Recognition of a transcriptional regulator by a minibinder

The surface that the binder covered on this target, a transcriptional regulator, was built mostly from helices. It combined nonpolar isoleucine, leucine and phenylalanine side chains with arginines and acidic residues, offering both hydrophobic packing and charge pairing.

The target sequence, possibly one domain of the protein: MALTRDFRETIRERAQSEPAFRQALLREGLQLIYDGDLATGRSILRNYINATVGFTELSKMTQISSPSLQRMFGPNGNPTVENLFGVIGHLQRHERVSVELQMHTY

The starting minibinder, 73 residues long: MSKYKVKPRRRLVGGELGYTMAFILEKETNELVAILDAFKGSEPSLDITKIKDKKEIKKAALDYYEKHIKPNQ

Predicted starting complex, target first:
């Protein structure tokens, strides 16, 4: 079996070149948070941040220090709801997307 | 046991369950190390971060695909 894209070295390179891919990364990170898998969701959002705005610029946008933001999305982070969703809001504006919620019955 | 886990992001495609993306994560840290694109009717593809465990990550992704995705397509 051949994996046609297994030679890409970083997710960052793909996120920078493919808007649909980085938007999917942001969307799935948010969905994981809504599903209650906060640790995985924060990890995905960290990869999105590193590939796009970066923590230095995010610090300027949010008025939260870069070390605090890095802890927030690090493996041991426990951000407040206010801080987490405040940052999410800035990420959505930076990506220039409007997020709409959809519900499906199981 | 593998030090990697797979978190599927399942989607309905045409009213049926399908996979469009699965995250391969390191168990201890939840660090994202690869993304598997697995769509019904197509060959899967894998994007791997720059880490030294590429062989083990590919194995974890392929094992998951063969056991949990391919049989449901």
């Amino acid at each position: 079996m051949a994996l046609t894209r297994d030679f890409r070295e970083t997710i960052r390179e793909r996120a920078q070149s493919e808007p649909a891919f980085r938007q999917a990364l942001l969307r799935e990170g948010l969905q994981l948070i809504y599903d209650g898998d906060l640790a995985t969701g924060r990890s995905i959002l960290r990869n999105y941040i590193n590939a796009t705005v970066g923590f230095t610029e995010l610090s300027k946008m949010t008025q939260i220090s870069s070390p605090s933001l890095q802890r927030m999305f690090g493996p041991n982070g426990n951000p407040t709801v206010e801080n987490l969703f405040g940052v999410i809001g800035h990420l959505q504006r930076h990506e220039r997307v409007s997020v709409e919620l959809q519900m499906h019955t199981y | 046991m593998s030090k990697y886990k797979v978190k599927p992001r399942r989607r309905l495609v045409g009213g049926e369950l399908g996979y469009t993306m699965a995250f391969i994560l390191e168990k201890e840290t939840n660090e994202l190390v690869a993304i598997l694109d697995a769509f019904k009717g197509s060959e899967p593809s894998l994007d791997i971060t720059k880490i030294k465990d590429k062989k083990e990550i590919k194995k974890a992704a392929l094992d998951y695909y063969e056991k949990h995705i391919k049989p449901n397509q």

At the start, the binder met the target through three strands, several loops and a helix. A script chose the swaps, all in the binder, and applied each set to the running best. All structures and binding outcomes described here were computed, not measured.

1. If I had to sum up the prediction for F23H/K58N/L62M, it would be far worse. Binder Phe23, on the second strand, had nestled against target Leu25, Glu28, Leu32 and Ile44. In the binder's helix, Leu62 had met target Met1 and Leu3, while Lys58 had no regular partner. No reliable pose emerged. Polar histidine plausibly suited the largely oily patch poorly, but its effect was not isolated.

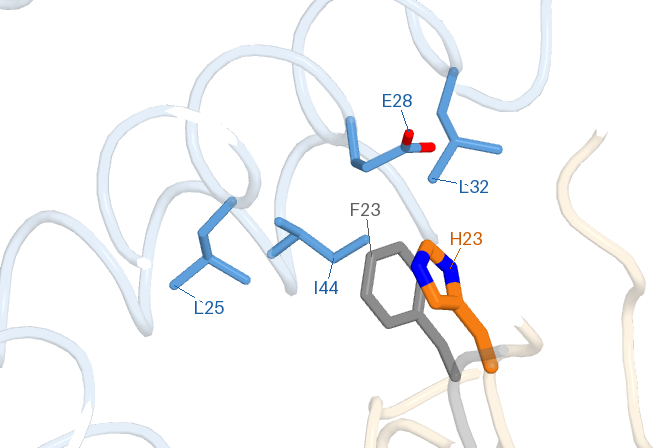
F23H, with the old side chain gray, the new one orange, and target Leu25, Glu28, Leu32 and Ile44 blue. Throughout, dashed lines are the polar contacts of just the one model drawn; some don't hold up in repeat predictions, and the text doesn't count them.

2. For predicted binding to the target, N30I/E43M/L46H was strongly detrimental. In the binder's loops, Asn30 had touched target Ala39 and made a backbone hydrogen bond to target Ser43, while Glu43 grazed the target's amino terminus and Leu46 rested on target Leu3. Each swap changed a side chain's polarity, but the complex was too uncertain to show which mattered.

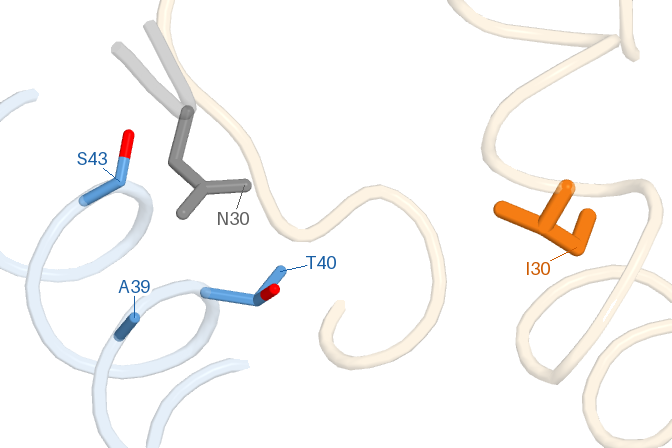
N30I laid onto the earlier design's pose, beside target Ala39, Thr40 and Ser43.

3. R11E/L32F: predicted binding deteriorated versus the running best. Binder Arg11 had lain near the like charge of target Arg27, and binder Leu32 had fitted against target Ile11, Ile44 and Asn47. Glutamate might have eased repulsion and phenylalanine might have crowded its site, but without a dependable pose neither idea could be checked.

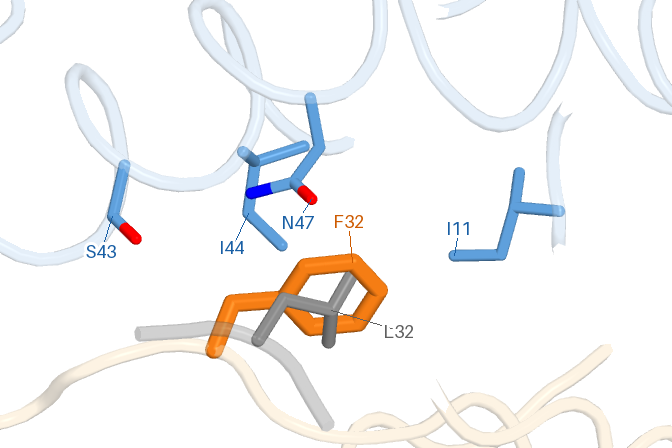
L32F with target Ile11, Ser43, Ile44 and Asn47.

4. In a word, the prediction for L46V/I48L was neutral. Shortening binder Leu46 removed its contact with target Leu3, whereas binder Leu48 formed backbone-to-backbone hydrogen bonds with target Glu9 and Ile11. Packing elsewhere was both gained and lost. The changes apparently cancelled, and the starting design remained the running best.

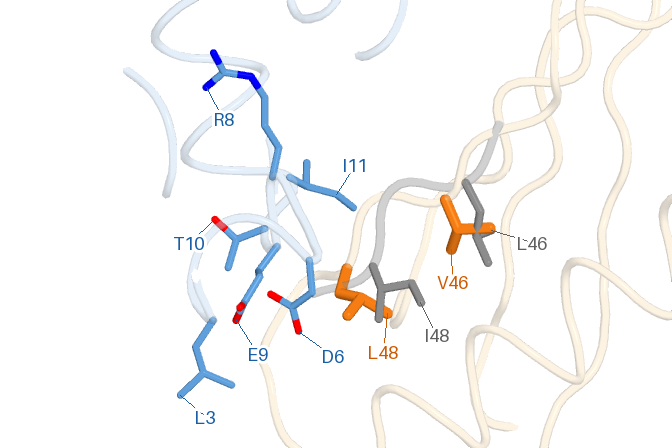
I48L and L46V with target Leu3, Glu9, Ile11 and their neighbours.

5. For modelled binding, F23Y/I48R was detrimental. Tyrosine added a hydroxyl where binder Phe23 had met mostly nonpolar side chains, and arginine put a charge on a loop that had brushed target Arg8, Glu9 and Thr10. Either burying the hydroxyl or repelling target Arg8 could have been costly, although the binder could not be placed with confidence.

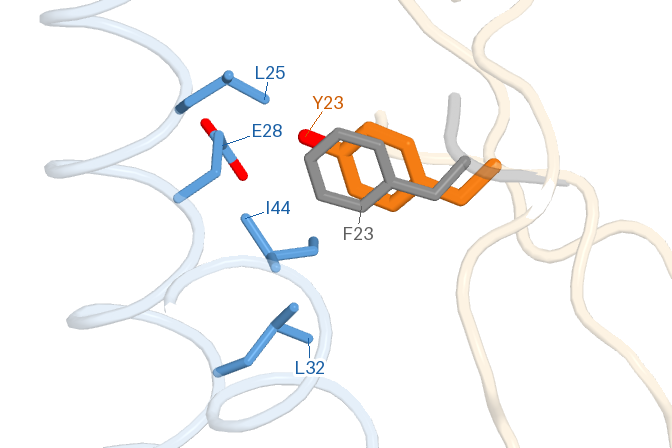
F23Y with target Leu25, Glu28, Leu32 and Ile44.

6. R11M/I35R/E43I: predicted binding deteriorated sharply versus the running best. Binder Ile35, on the third strand, had covered target Ile11 and Phe21. Arginine would bring a long, charged side chain to this nonpolar spot near target Arg14, a likely mismatch. However, binder positions 11 and 43 also lost their charges, and no trustworthy pose resulted.

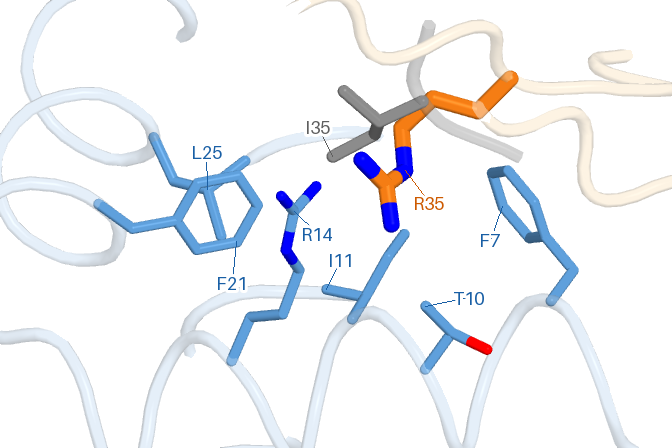
I35R with target Ile11, Arg14, Phe21 and nearby residues.

7. Summed up briefly, the prediction for M21V/T29F was far worse. Binder Met21 had only skimmed target Phe21, Ala24 and Glu28, and binder Thr29 had just reached target Pro75. The new design had no well-defined placement, and such light contacts did not explain so large a loss.

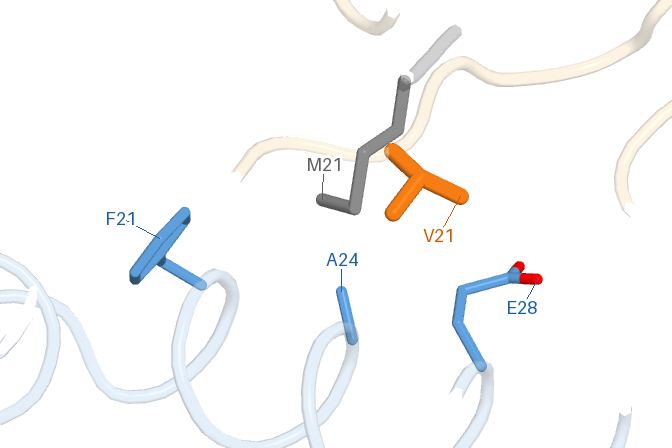
M21V laid onto the earlier design's pose, beside target Phe21, Ala24 and Glu28.

8. For expected binding to the target, L25F/S45N/K70L was detrimental. Binder Leu25 had leaned on target Thr40, binder Ser45 had brushed target Leu3, Thr4 and Arg5, and binder Lys70 had no lasting contact. The bulkier ring at position 25 may have fitted poorly, but the uncertain pose left the cause open.

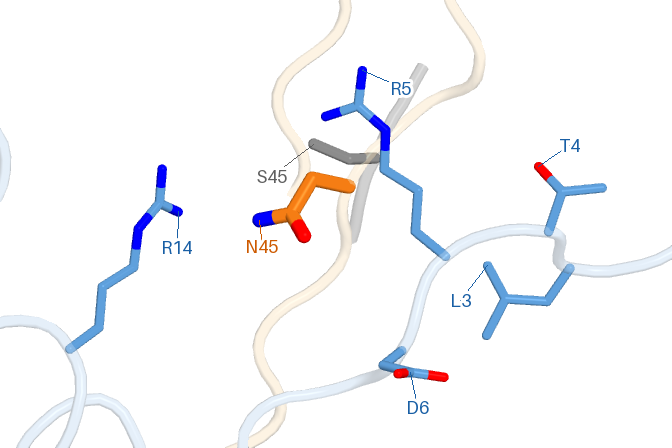
S45N with target Leu3, Thr4, Arg5, Asp6 and Arg14.

9. R9H/I48Y: computed binding fell below that of the running best. Binder Arg9, on the first strand, had formed salt bridges with target Glu28 and Asp35. Histidine, shorter and mostly uncharged, still packed there and hydrogen-bonded to target Glu28, but made neither bridge. That loss probably outweighed the backbone hydrogen bond gained between binder Tyr48 and target Ile11.

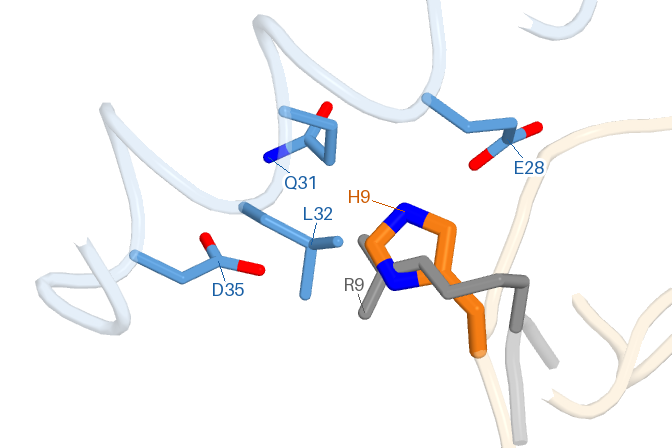
R9H with target Glu28, Gln31, Leu32 and Asp35.

10. If I had to put the prediction for I35V/T49N in a word, it would be better. Binder Val35 preserved the packing against target Ile11 and Phe21. Binder Asn49 still touched target Ile11 and added a hydrogen bond to its backbone, while binder Lys54 lost a salt bridge to target Glu9. The new bond may have helped, though neither swap was tested alone. Both were carried forward.

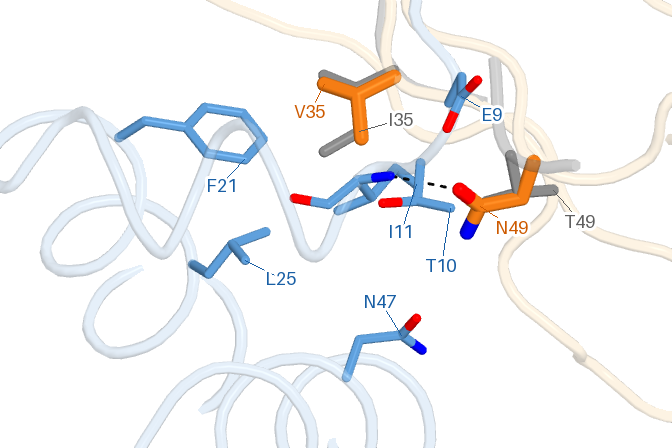
T49N and I35V with target Ile11, Phe21 and surrounding residues.

11. For predicted binding, F23I/K58M was detrimental. Of the target residues that binder Phe23 had spanned, isoleucine held only Ile44, suggesting that hydrophobicity could not replace the ring's breadth. Binder position 58 also gave up packing against target Met1, and binder Asn30 lost its hydrogen bond to target Ser43.

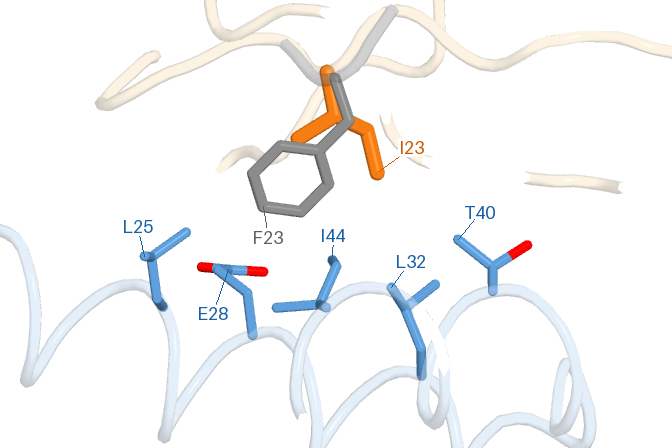
F23I with target Leu25, Glu28, Leu32, Thr40 and Ile44.

12. L25E/E43P/K58F: modelled binding deteriorated versus the running best. Binder Glu25 kept the contact with target Thr40 and added a hydrogen bond, binder Phe58 reached target Leu3 and Phe7 instead of Met1, and binder Pro43 had no partner. These contacts did not explain the decline, although stripping water from a carboxylate could have carried a cost.

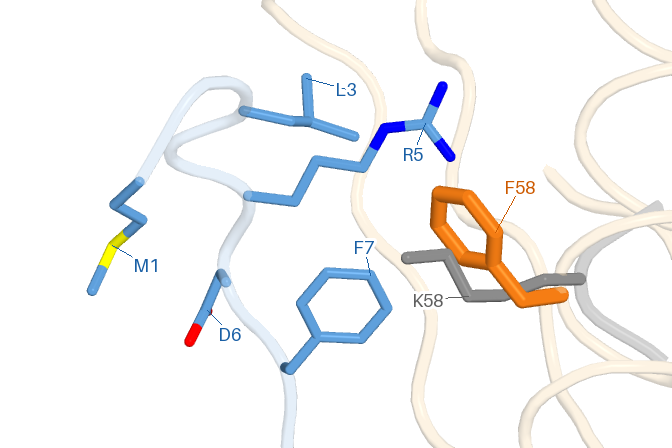
K58F with target Met1, Leu3, Arg5, Asp6 and Phe7.

13. In a word, L12E/P44N/K70L was predicted to be better. Binder Leu12 had grazed target His104 and binder Pro44 had rested on target Leu3, yet none of the new side chains held a steady contact. The pose shifted, and binder Asp37 lost its salt bridge to target Arg14. Direct contacts did not account for the gain. This design became the running best.

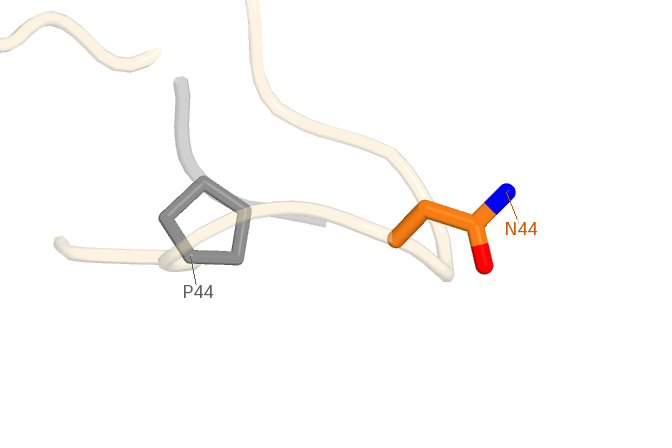
P44N, with the old binder laid onto the new pose and no target residue close enough to draw.

14. For computed binding to the target, G18V/S45P was beneficial. Neither position engaged the target consistently before or after, but binder Ser42 gained a hydrogen bond to target Arg14. Valine favors strands more than glycine does, and proline restricts a loop, so the pair may have steadied the binder's shape. Both swaps were kept.

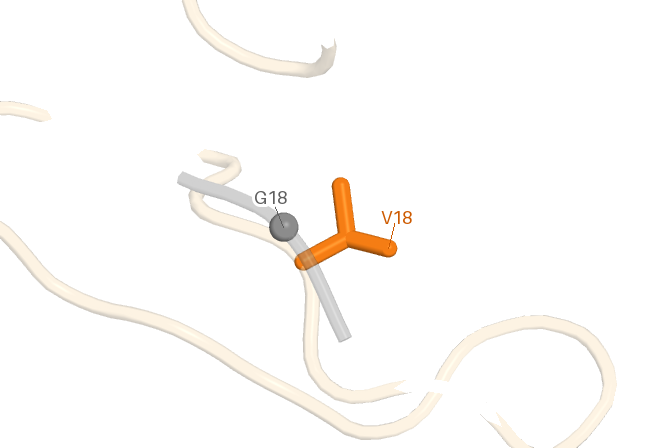
G18V, with no target residue close enough to draw.

15. R9L/R10M: predicted binding deteriorated greatly versus the running best. Binder Leu9 still touched target Glu28 but could not form salt bridges with it or target Asp35, while binder position 10 remained without a partner. The pose moved, and binder Phe23, Val35 and Phe39 each lost some packing. Together with design 9, this pointed to a need for arginine's reach and charge.

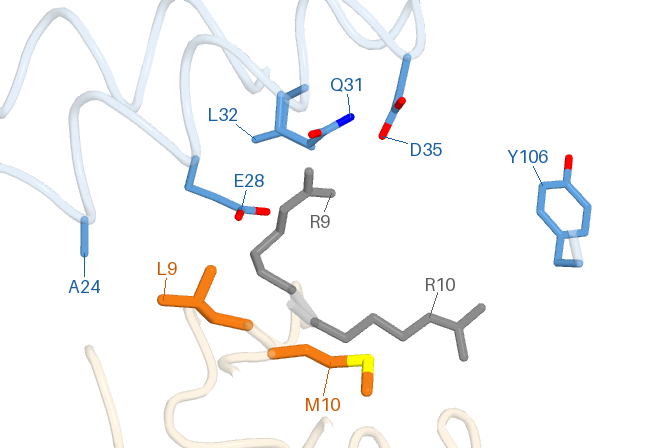
R9L and R10M with target Glu28, Leu32, Asp35 and their neighbours.

16. If I had to sum up the prediction for L17M/V35E, it would be much worse. Binder position 17 stayed out of the interface. Binder Glu35 kept target Phe21 and formed a salt bridge with target Arg14, but let go of target Ile11, and binder Ser42 lost its hydrogen bond. As in design 6, charge seemed unsuited to this nonpolar site, even with an opposite charge nearby.

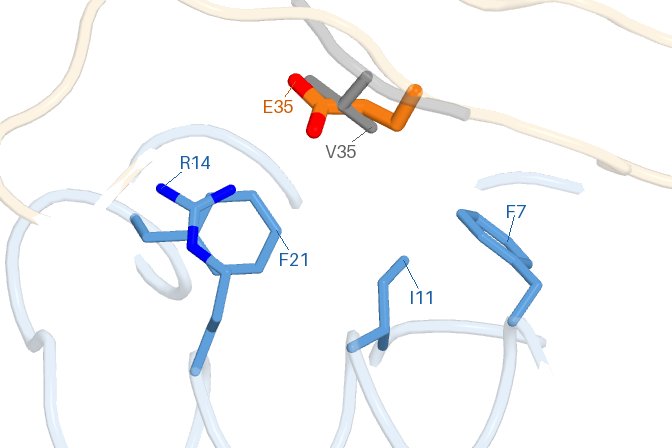
V35E with target Phe7, Ile11, Arg14 and Phe21.

17. For modelled binding, R11E/L17F was strongly detrimental. In the running best, binder Arg11 had formed a salt bridge with target Glu28 despite lying against target Arg27. Glutamate paired with Arg27 instead, and binder Phe17 found no partner. Meanwhile binder Arg9 lost its bridge to target Asp35, and both it and binder Phe23 came off target Leu32. Relieving a local repulsion apparently upset a more valuable network.

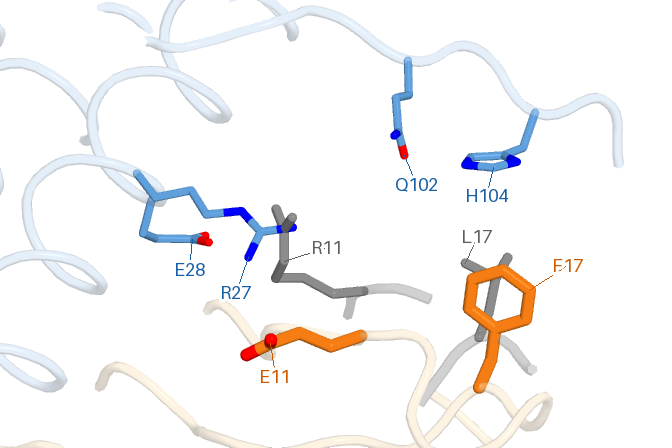
R11E and L17F with target Arg27, Glu28, Gln102 and His104.

18. L25F/D37Y/H68K: predicted binding fell far below that of the running best. Binder Tyr37 traded a salt bridge with target Arg14 for packing against that residue and target Phe21, while binder Lys68 made no regular contact. Binder Phe25 reached target Ile44 as well as Thr40. The pose shifted, and binder Phe23, Leu32 and Phe39 lost packing, so the added rings may have displaced existing contacts.

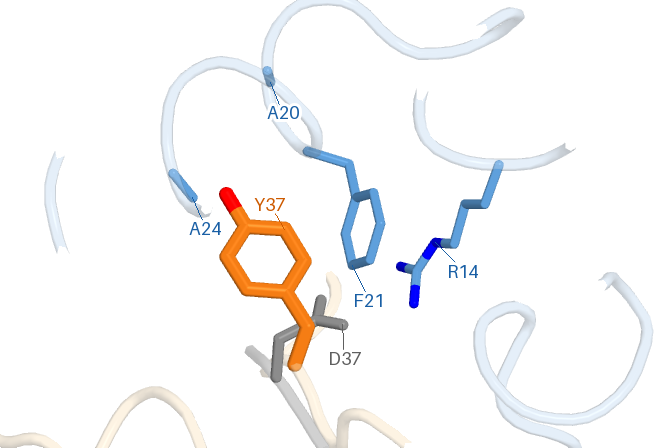
D37Y with target Arg14, Ala20, Phe21 and Ala24.

The overall best was design 14, which carried L12E/G18V/I35V/P44N/S45P/T49N/K70L. It had a confidently modelled interface and was predicted to bind far better than the start.

Its sequence: MSKYKVKPRRREVGGELVYTMAFILEKETNELVAVLDAFKGSENPLDINKIKDKKEIKKAALDYYEKHILPNQ

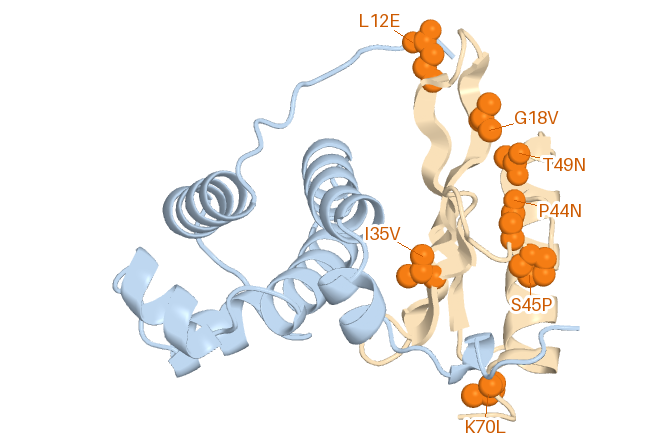
The final complex, with the target pale blue, the binder pale orange and side chains that differ from the start as orange spheres.

The predictions favored a nonpolar centre flanked by paired charges. At the centre, binder position 23 was best served by phenylalanine, spanning target Leu25, Glu28, Leu32 and Ile44. Aliphatic side chains completed the packing, with binder Val35 on target Ile11 and Phe21, binder Leu32 on target Ile11, Ile44 and Asn47, and binder Leu25 on target Thr40. Binder Met21 and Phe39 covered target Phe21 and Ala24.

Around this centre, the favored design set binder Arg9 against target Glu28 and Asp35, binder Arg11 against target Glu28, and binder Lys7 against target Asp37. Target Arg14 was met by binder Ser42 and by binder Asp37, whose salt bridge was present again in the final model.

Because every design combined swaps, preferences at single positions remained inferences. The predictions disfavored designs that replaced binder Phe23, Arg9 or Arg11, put either charge at position 35, or placed aromatic rings at positions 25, 32 or 37. They favored preserving the central chemistry while adjusting loops and strand positions outside it.